The target is a bacterial plasmid transfer protein.

Target sequence: MGFKKSEVSQLNSLASAIKLIEFDANKYTITHLYGRKVADSLEYPKGINTRKGVGKWLGEKSAMLLSNVVVNNAIHIFGYDPQNPTESTREMDFNALVDLLINTGYTPEYYPLKVNRIVEVLNGMSEADYKDYCLVCKKPFIHAPDRYDSCPTCSAKKCKVAIMRYSQSLVPFE

Starting minibinder: NFEEKEEEAVEKIQEIVEKYIKNPDDEDETVEKIIAILEELFEANGDEESEEEIEEIIFKILVRVFGAMLKKLLAKKRKQQQ

In silico complex, binder last:
Amino acid sequence: MGFKKSEVSQLNSLASAIKLIEFDANKYTITHLYGRKVADSLEYPKGINTRKGVGKWLGEKSAMLLSNVVVNNAIHIFGYDPQNPTESTREMDFNALVDLLINTGYTPEYYPLKVNRIVEVLNGMSEADYKDYCLVCKKPFIHAPDRYDSCPTCSAKKCKVAIMRYSQSLVPFE
Amino acid sequence: NFEEKEEEAVEKIQEIVEKYIKNPDDEDETVEKIIAILEELFEANGDEESEEEIEEIIFKILVRVFGAMLKKLLAKKRKQQQ
Repeated sequence: MGFKKSEVSQLNSLASAIKLIEFDANKYTITHLYGRKVADSLEYPKGINTRKGVGKWLGEKSAMLLSNVVVNNAIHIFGYDPQNPTESTREMDFNALVDLLINTGYTPEYYPLKVNRIVEVLNGMSEADYKDYCLVCKKPFIHAPDRYDSCPTCSAKKCKVAIMRYSQSLVPFE
Repeated sequence: NFEEKEEEAVEKIQEIVEKYIKNPDDEDETVEKIIAILEELFEANGDEESEEEIEEIIFKILVRVFGAMLKKLLAKKRKQQQ
């Protein structure tokens, strides 16, 4: 029946949203992932503030490196399309991405890559100031404007610490 | 009466969801059980509401179920952070 498909979608959205709220997802994050109707129907933890967009915090090198771990895993494991960031973020299994990051040691409690920041990163790929293409491997990556010619993987060949952190991703890609 | 049947459905769905969150190992079966309860609730409906009205009633039921659980989770989280 038609309502059966709609009810399954509503059930899955509410269940997924509650799991993310347990990890301090705010209303703006839930609205982006599951829509206003779902987001308006739920309660949220108090005192969780995030700014819109990645511009405030992406300039920190550790945040930029970890953001690209998020982007790479979203693309290669979860079918995220950096050419359609908003739509593919909503369509992918976002909770599975979060579970993967937790299980590999990138817990939502790591500042700055808490759950709300993960959504900001994935949406940031829609903004020309932050999305770029590596001059070496030609793959898309995210950075603060005018900071990097190459993605963290290609740049990290000269930096031992960055290589160790990037190689701890569950899926090394080529 | 429909209100009594609705309250029974909410209670059944709450139990199913709580069991799944504690041990999440059969999502498709859990979804099917919840859908079956919802279909039974509207089974005696000889005069159909519009599909949109039925969806809205079901959404409110699911919000009651998940909202109650969310309140428990948030209250527990606040106590652990003291």

Every structure here is computed rather than measured, and so is every verdict on binding.

## Variant 1: positions 39 and 55

We begin with two binder mutations, E to D at position 39 and E to G at position 55. In the parent, our best design so far, E39 on helix 2 rests against target F3, while E55 on helix 3 hydrogen-bonds to target S6 near the like-charged E7.

Predicted affinity falls, so we keep the parent. D39 still reaches F3, but G55 loses the hydrogen bond, and binder V63 leaves target L14. Glycine may also loosen the helix, though we cannot separate the two mutations.

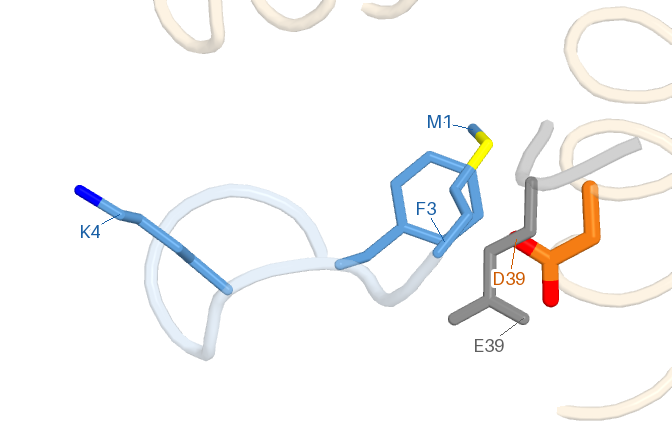
E to D at position 39, with the old side chain in gray, the new one in orange, and target M1, F3 and K4 in blue. Each close-up shows one of several predicted models, with close polar atoms joined by dashes; the discussion ignores those that don't recur across predictions.

## Variant 2: position 27

Next comes E to R at position 27, on helix 2, where the glutamate only grazes target N12.

This is predicted to destabilize the complex severely, and we drop it. No reliable binding pose emerges. The charge reversal may matter, but so faint a contact does not explain so large a loss.

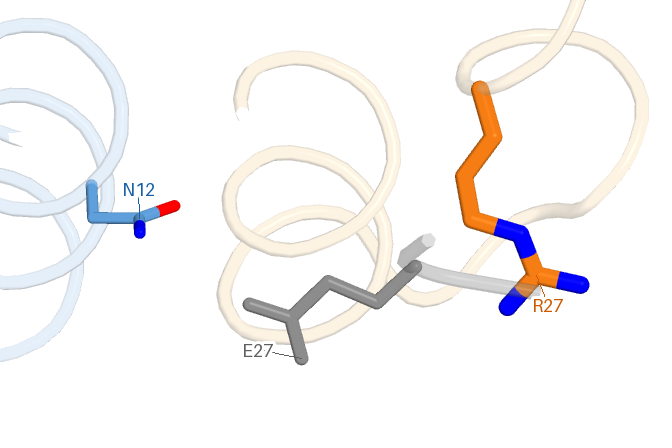
E to R at position 27 near target N12, with the variant laid onto the parent's pose.

## Variant 3: positions 56, 62 and 63

Helix 3 takes E to D at position 56, L to Q at position 62 and V to R at position 63. E56 forms a salt bridge with target K37, L62 sits against target Q10 and L11, and V63 meets target L14 and S41.

The predicted effect is strongly negative, and the parent stays. The variant cannot be placed on the target with confidence. Putting polar groups against the target's leucines is a likely cause, although the shorter acid could contribute.

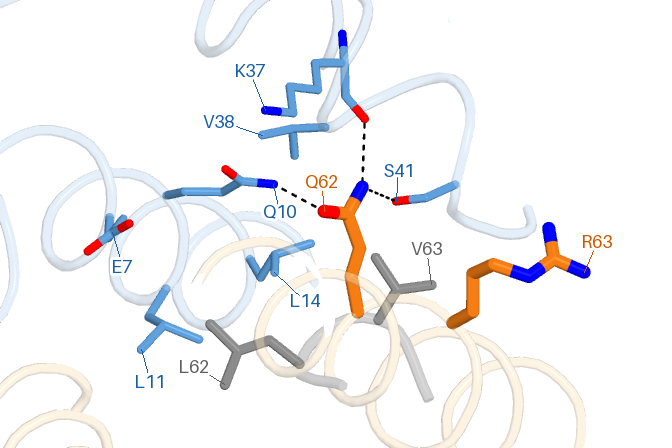
L to Q at position 62 and V to R at position 63, among target residues including Q10, L11, L14 and S41.

## Variant 4: position 71

Now take K to L at position 71, a helix 3 lysine that just brushes target E43.

The variant is predicted to bind worse and is set aside. Leucine brushes E43 just as lightly, so the contacts tell us little. Perhaps lysine offers a longer-range attraction to that acid.

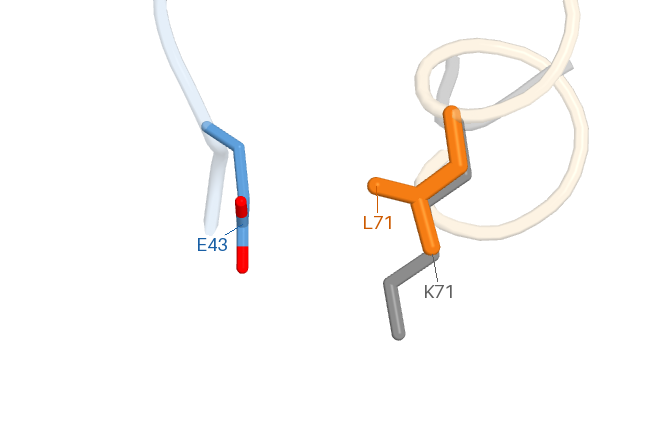
K to L at position 71, beside target E43.

## Variant 5: position 66

Here we have F to K at position 66. This helix 3 ring lies across target L11, L14, A15 and I18.

Predicted affinity falls steeply, so F66 stays. The variant has no convincing pose, probably because burying a charge among nonpolar side chains strips away its water without supplying a partner.

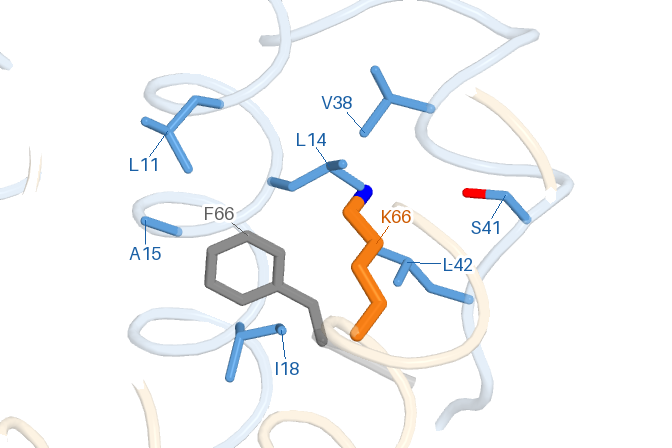
F to K at position 66, laid onto the parent's pose, with target residues including L11, L14, A15 and I18.

## Variant 6: position 39

We return to the glutamate that leans on target F3, with E to F at position 39.

The mutation is predicted to be damaging, and we discard it. You might expect the two rings to stack, but F39 finds no lasting contact with the target. The geometry here may not suit a rigid ring.

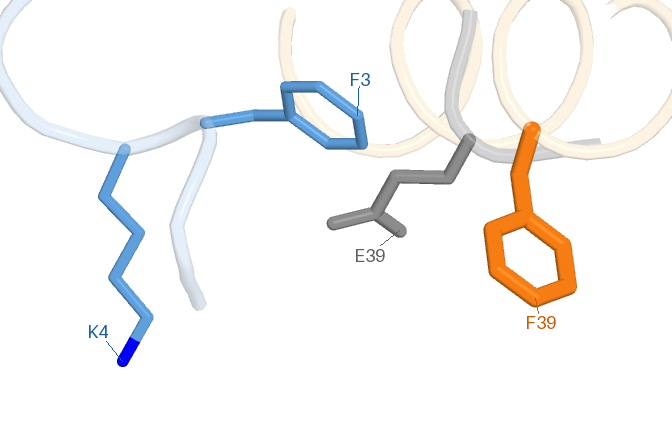
E to F at position 39, with target F3 and K4.

## Variant 7: positions 25, 28 and 59

This variant combines D to L at position 25, D to N at position 28 and F to W at position 59. Neither D25, in a loop, nor D28, on helix 2, steadily touches the target. F59, on helix 3, contacts target Q10, K37, V38 and S41.

The combination is predicted to stabilize the complex and becomes the parent. W59 keeps Q10, K37 and V38 and exchanges S41 for L14. Binder I21 gains target I18, while E56 loses its salt bridge and V63 its contact with L14. The larger ring plausibly fills the space between two target helices better. L25 and N28 make no steady contact, but removing two negative charges could also help.

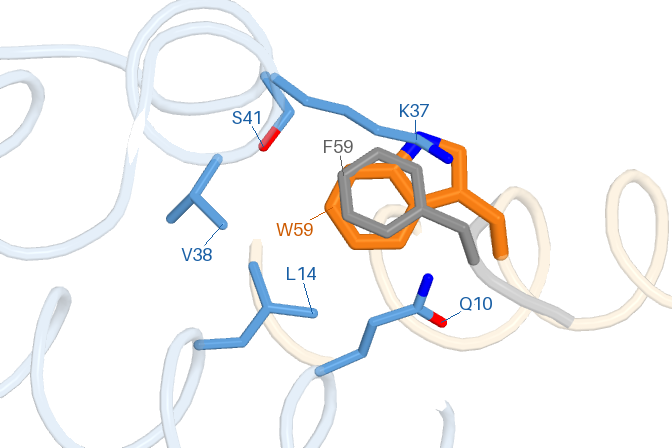
F to W at position 59, with target Q10, L14, K37, V38 and S41.

## Variant 8: position 66

On this parent we try F to R at position 66, where the ring covers target L14, A15 and I18.

The variant is predicted to bind far worse and goes no further. As with lysine, there is no dependable pose, which suggests again that this hydrophobic patch cannot accommodate a positive charge.

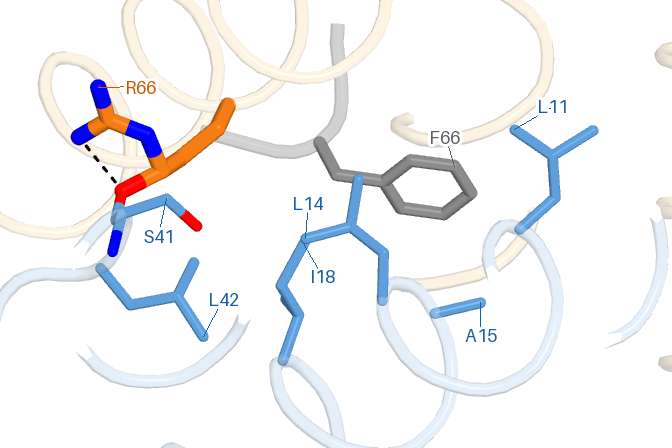
F to R at position 66, with target residues including L14, A15 and I18.

## Variant 9: positions 66 and 71

Consider F to I at position 66 together with K to H at position 71. F66 covers target L14, A15 and I18, and K71 skims target E43.

The predicted effect is negative, and we keep the parent. I66 holds L14 and I18 but misses A15, while H71 still skims E43. Binder I21 loses target I18, though L74 gains target E43 and Y44. Isoleucine may be too small for the patch, but replacing K71 was costly before and could be again.

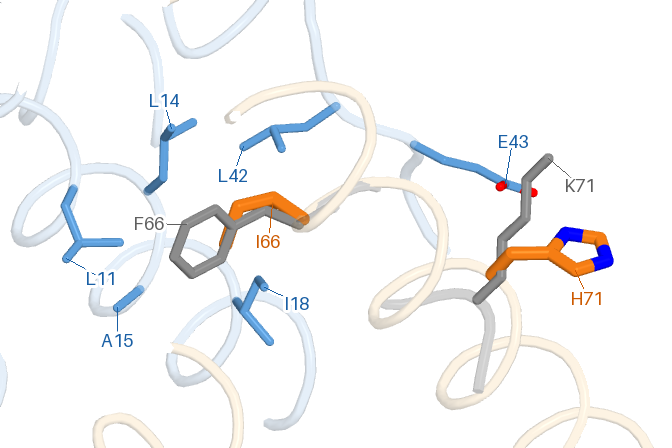
F to I at position 66 and K to H at position 71, with target residues including L14, A15, I18 and E43.

## Variant 10: position 70

One turn beyond F66, we make L to S at position 70. The leucine nestles against target I18, I21 and L42.

Predicted affinity rises, and we carry S70 forward. Serine keeps I18 and L42, gives up target I21, and hydrogen-bonds to the backbone of target E43. Elsewhere, binder Y20 bonds to the backbone of target A15, and binder P24 and E27 meet target K19 and N12, respectively. A small hydroxyl seems to suit the spot where the target's loop exposes its backbone, and it may let the binder settle closer.

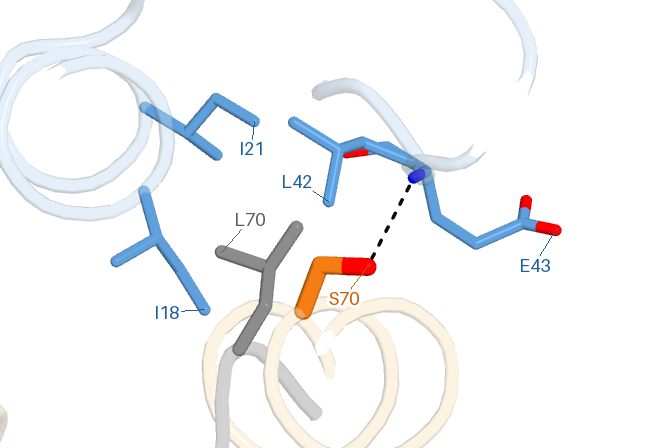
L to S at position 70, with target I18, I21, L42 and E43.

## Variant 11: positions 55 and 66

We now pair E to S at position 55 with F to L at position 66. In this parent, E55 forms a salt bridge with target K4 and lies against E7, while F66 touches target L11, L14 and I18.

The pair is predicted to be highly damaging, so neither mutation is kept. No trustworthy pose remains. Losing the salt bridge, the broad aromatic face, or both could be responsible.

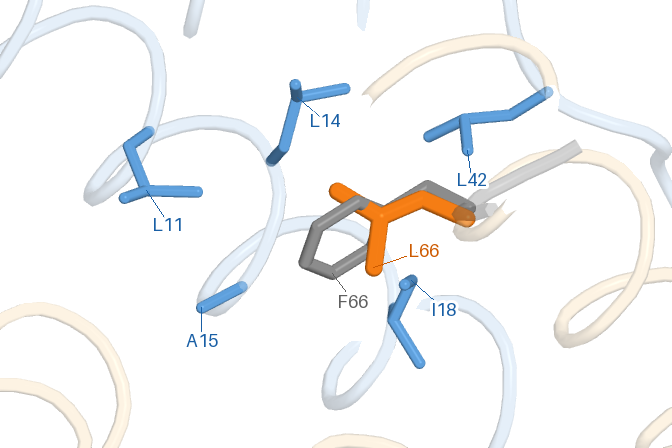
F to L at position 66, with target L11, L14, A15, I18 and L42.

## Variant 12: positions 31 and 34

Helix 2 receives V to L at position 31 and I to V at position 34. Both original residues touch target L11, and V31 also meets target N12.

These mutations are predicted to destabilize the complex, and the parent stands. Both new residues reach L11, but L31 loses N12. Binder Y20 and P24 let go of target A15 and K19, although E27 gains a salt bridge to K19. Redistributing bulk here may shift the binder on the target's helix.

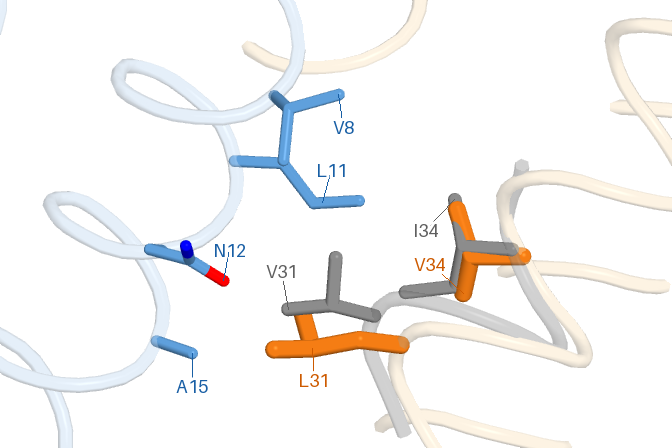
V to L at position 31 and I to V at position 34, with target V8, L11, N12 and A15.

## Variant 13: positions 20 and 73

Next are Y to F at position 20 and L to M at position 73. Y20, on helix 1, touches target A15 and hydrogen-bonds to its backbone. L73, on helix 3, rests on target E22.

The pair is predicted to be tolerated, with no clear gain, so the parent remains. F20 still touches A15 but has no hydroxyl to bond with, and binder E27 and N28 lose hydrogen bonds to target N12. M73 adds target I18, which may offset those losses.

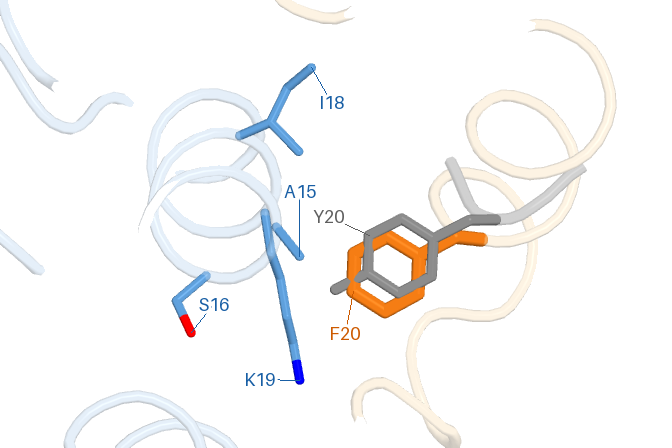
Y to F at position 20, with target A15, S16, I18 and K19.

## Variant 14: positions 23 and 27

Now we combine N to G at position 23 with E to R at position 27. N23 sits in a loop without steady target contact. E27 by now hydrogen-bonds to target N12 and S16 and lies against N12 and A15.

The variant is predicted to bind better and becomes the parent. R27 keeps A15 and S16 and forms a salt bridge with target D93. G23 makes no steady contact, but the backbones of binder Y20 and I21 now bond to target K19. Some contacts go, including binder N28's bond to N12.

Remember that this same arginine was very costly in variant 2. The intervening mutations, or a loop freed by glycine, may be what lets it reach D93.

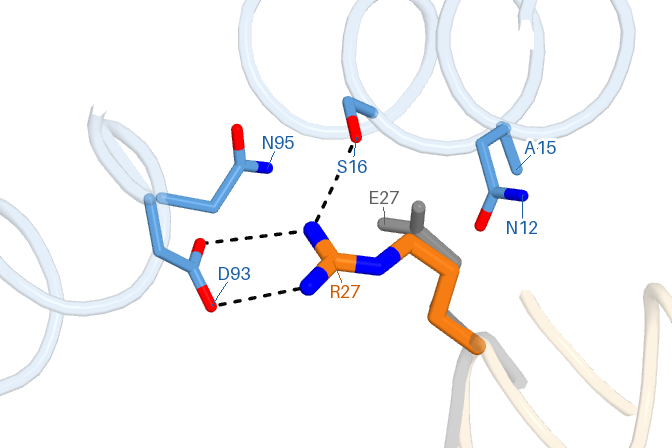
E to R at position 27, with target N12, A15, S16, D93 and N95.

## Variant 15: positions 21, 35 and 51

Each helix takes a mutation: I to A at position 21, I to L at position 35 and E to D at position 51. Binder I21 touches target I18 and bonds through its backbone to K19. I35 meets target V8 and L11, and E51 meets target K4.

Predicted affinity is essentially unchanged, and we keep the parent. A21 retains the backbone bond, but both it and S70 lose target I18. L35 adds target F3, and D51 stays on K4. The gains and losses may cancel.

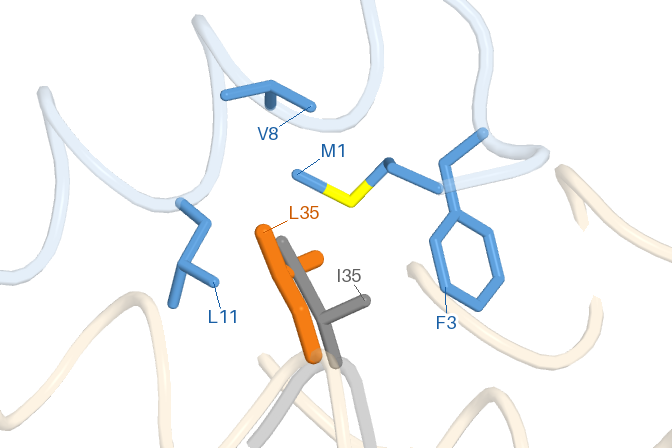
I to L at position 35, with target M1, F3, V8 and L11.

## What this target wants

The best design is variant 14, which carries G23, L25, R27, N28, W59 and S70 and is predicted to bind far better than the start.

Final sequence: NFEEKEEEAVEKIQEIVEKYIKGPLDRNETVEKIIAILEELFEANGDEESEEEIEEIIWKILVRVFGAMSKKLLAKKRKQQQ

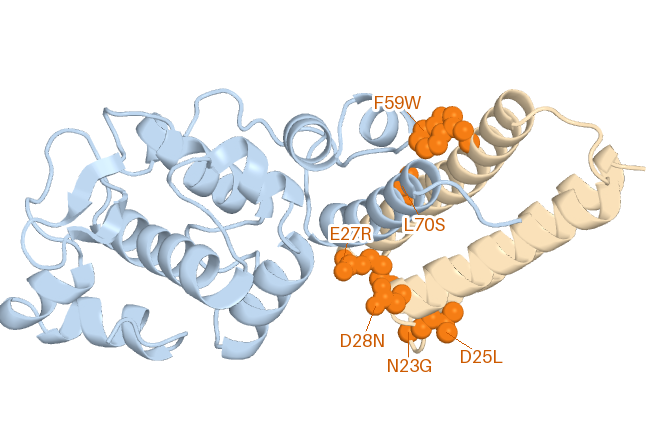
The final complex, with the target in pale blue, the binder in pale orange, and side chains that differ from the start as orange spheres.

The predictions favor a hydrophobic core against target L11, L14, A15 and I18. Binder F66 sits at its center, and every variant replacing that ring is predicted to bind worse. Around it, they favor aliphatic residues at 31, 34, 35, 62 and 63, and a large aromatic at 59, though tryptophan arrived with other mutations.

Toward the edges, they favor well-placed polar groups: a small hydroxyl at 70 for the backbone of target E43, lysine at 71 near that acid, and glutamate at 55 for target K4. Binder Y20 and K77 add modelled bonds to target A15 and D24. Arginine at 27 can pair with target D93, but is favored only in the later design with G23.

The predictions argue against a positive charge at 66 and phenylalanine at 39. Less certainly, since the mutations came in groups, they also disfavor polar residues at 62 and 63, very small ones at 55, and reshuffled bulk at 31 and 34.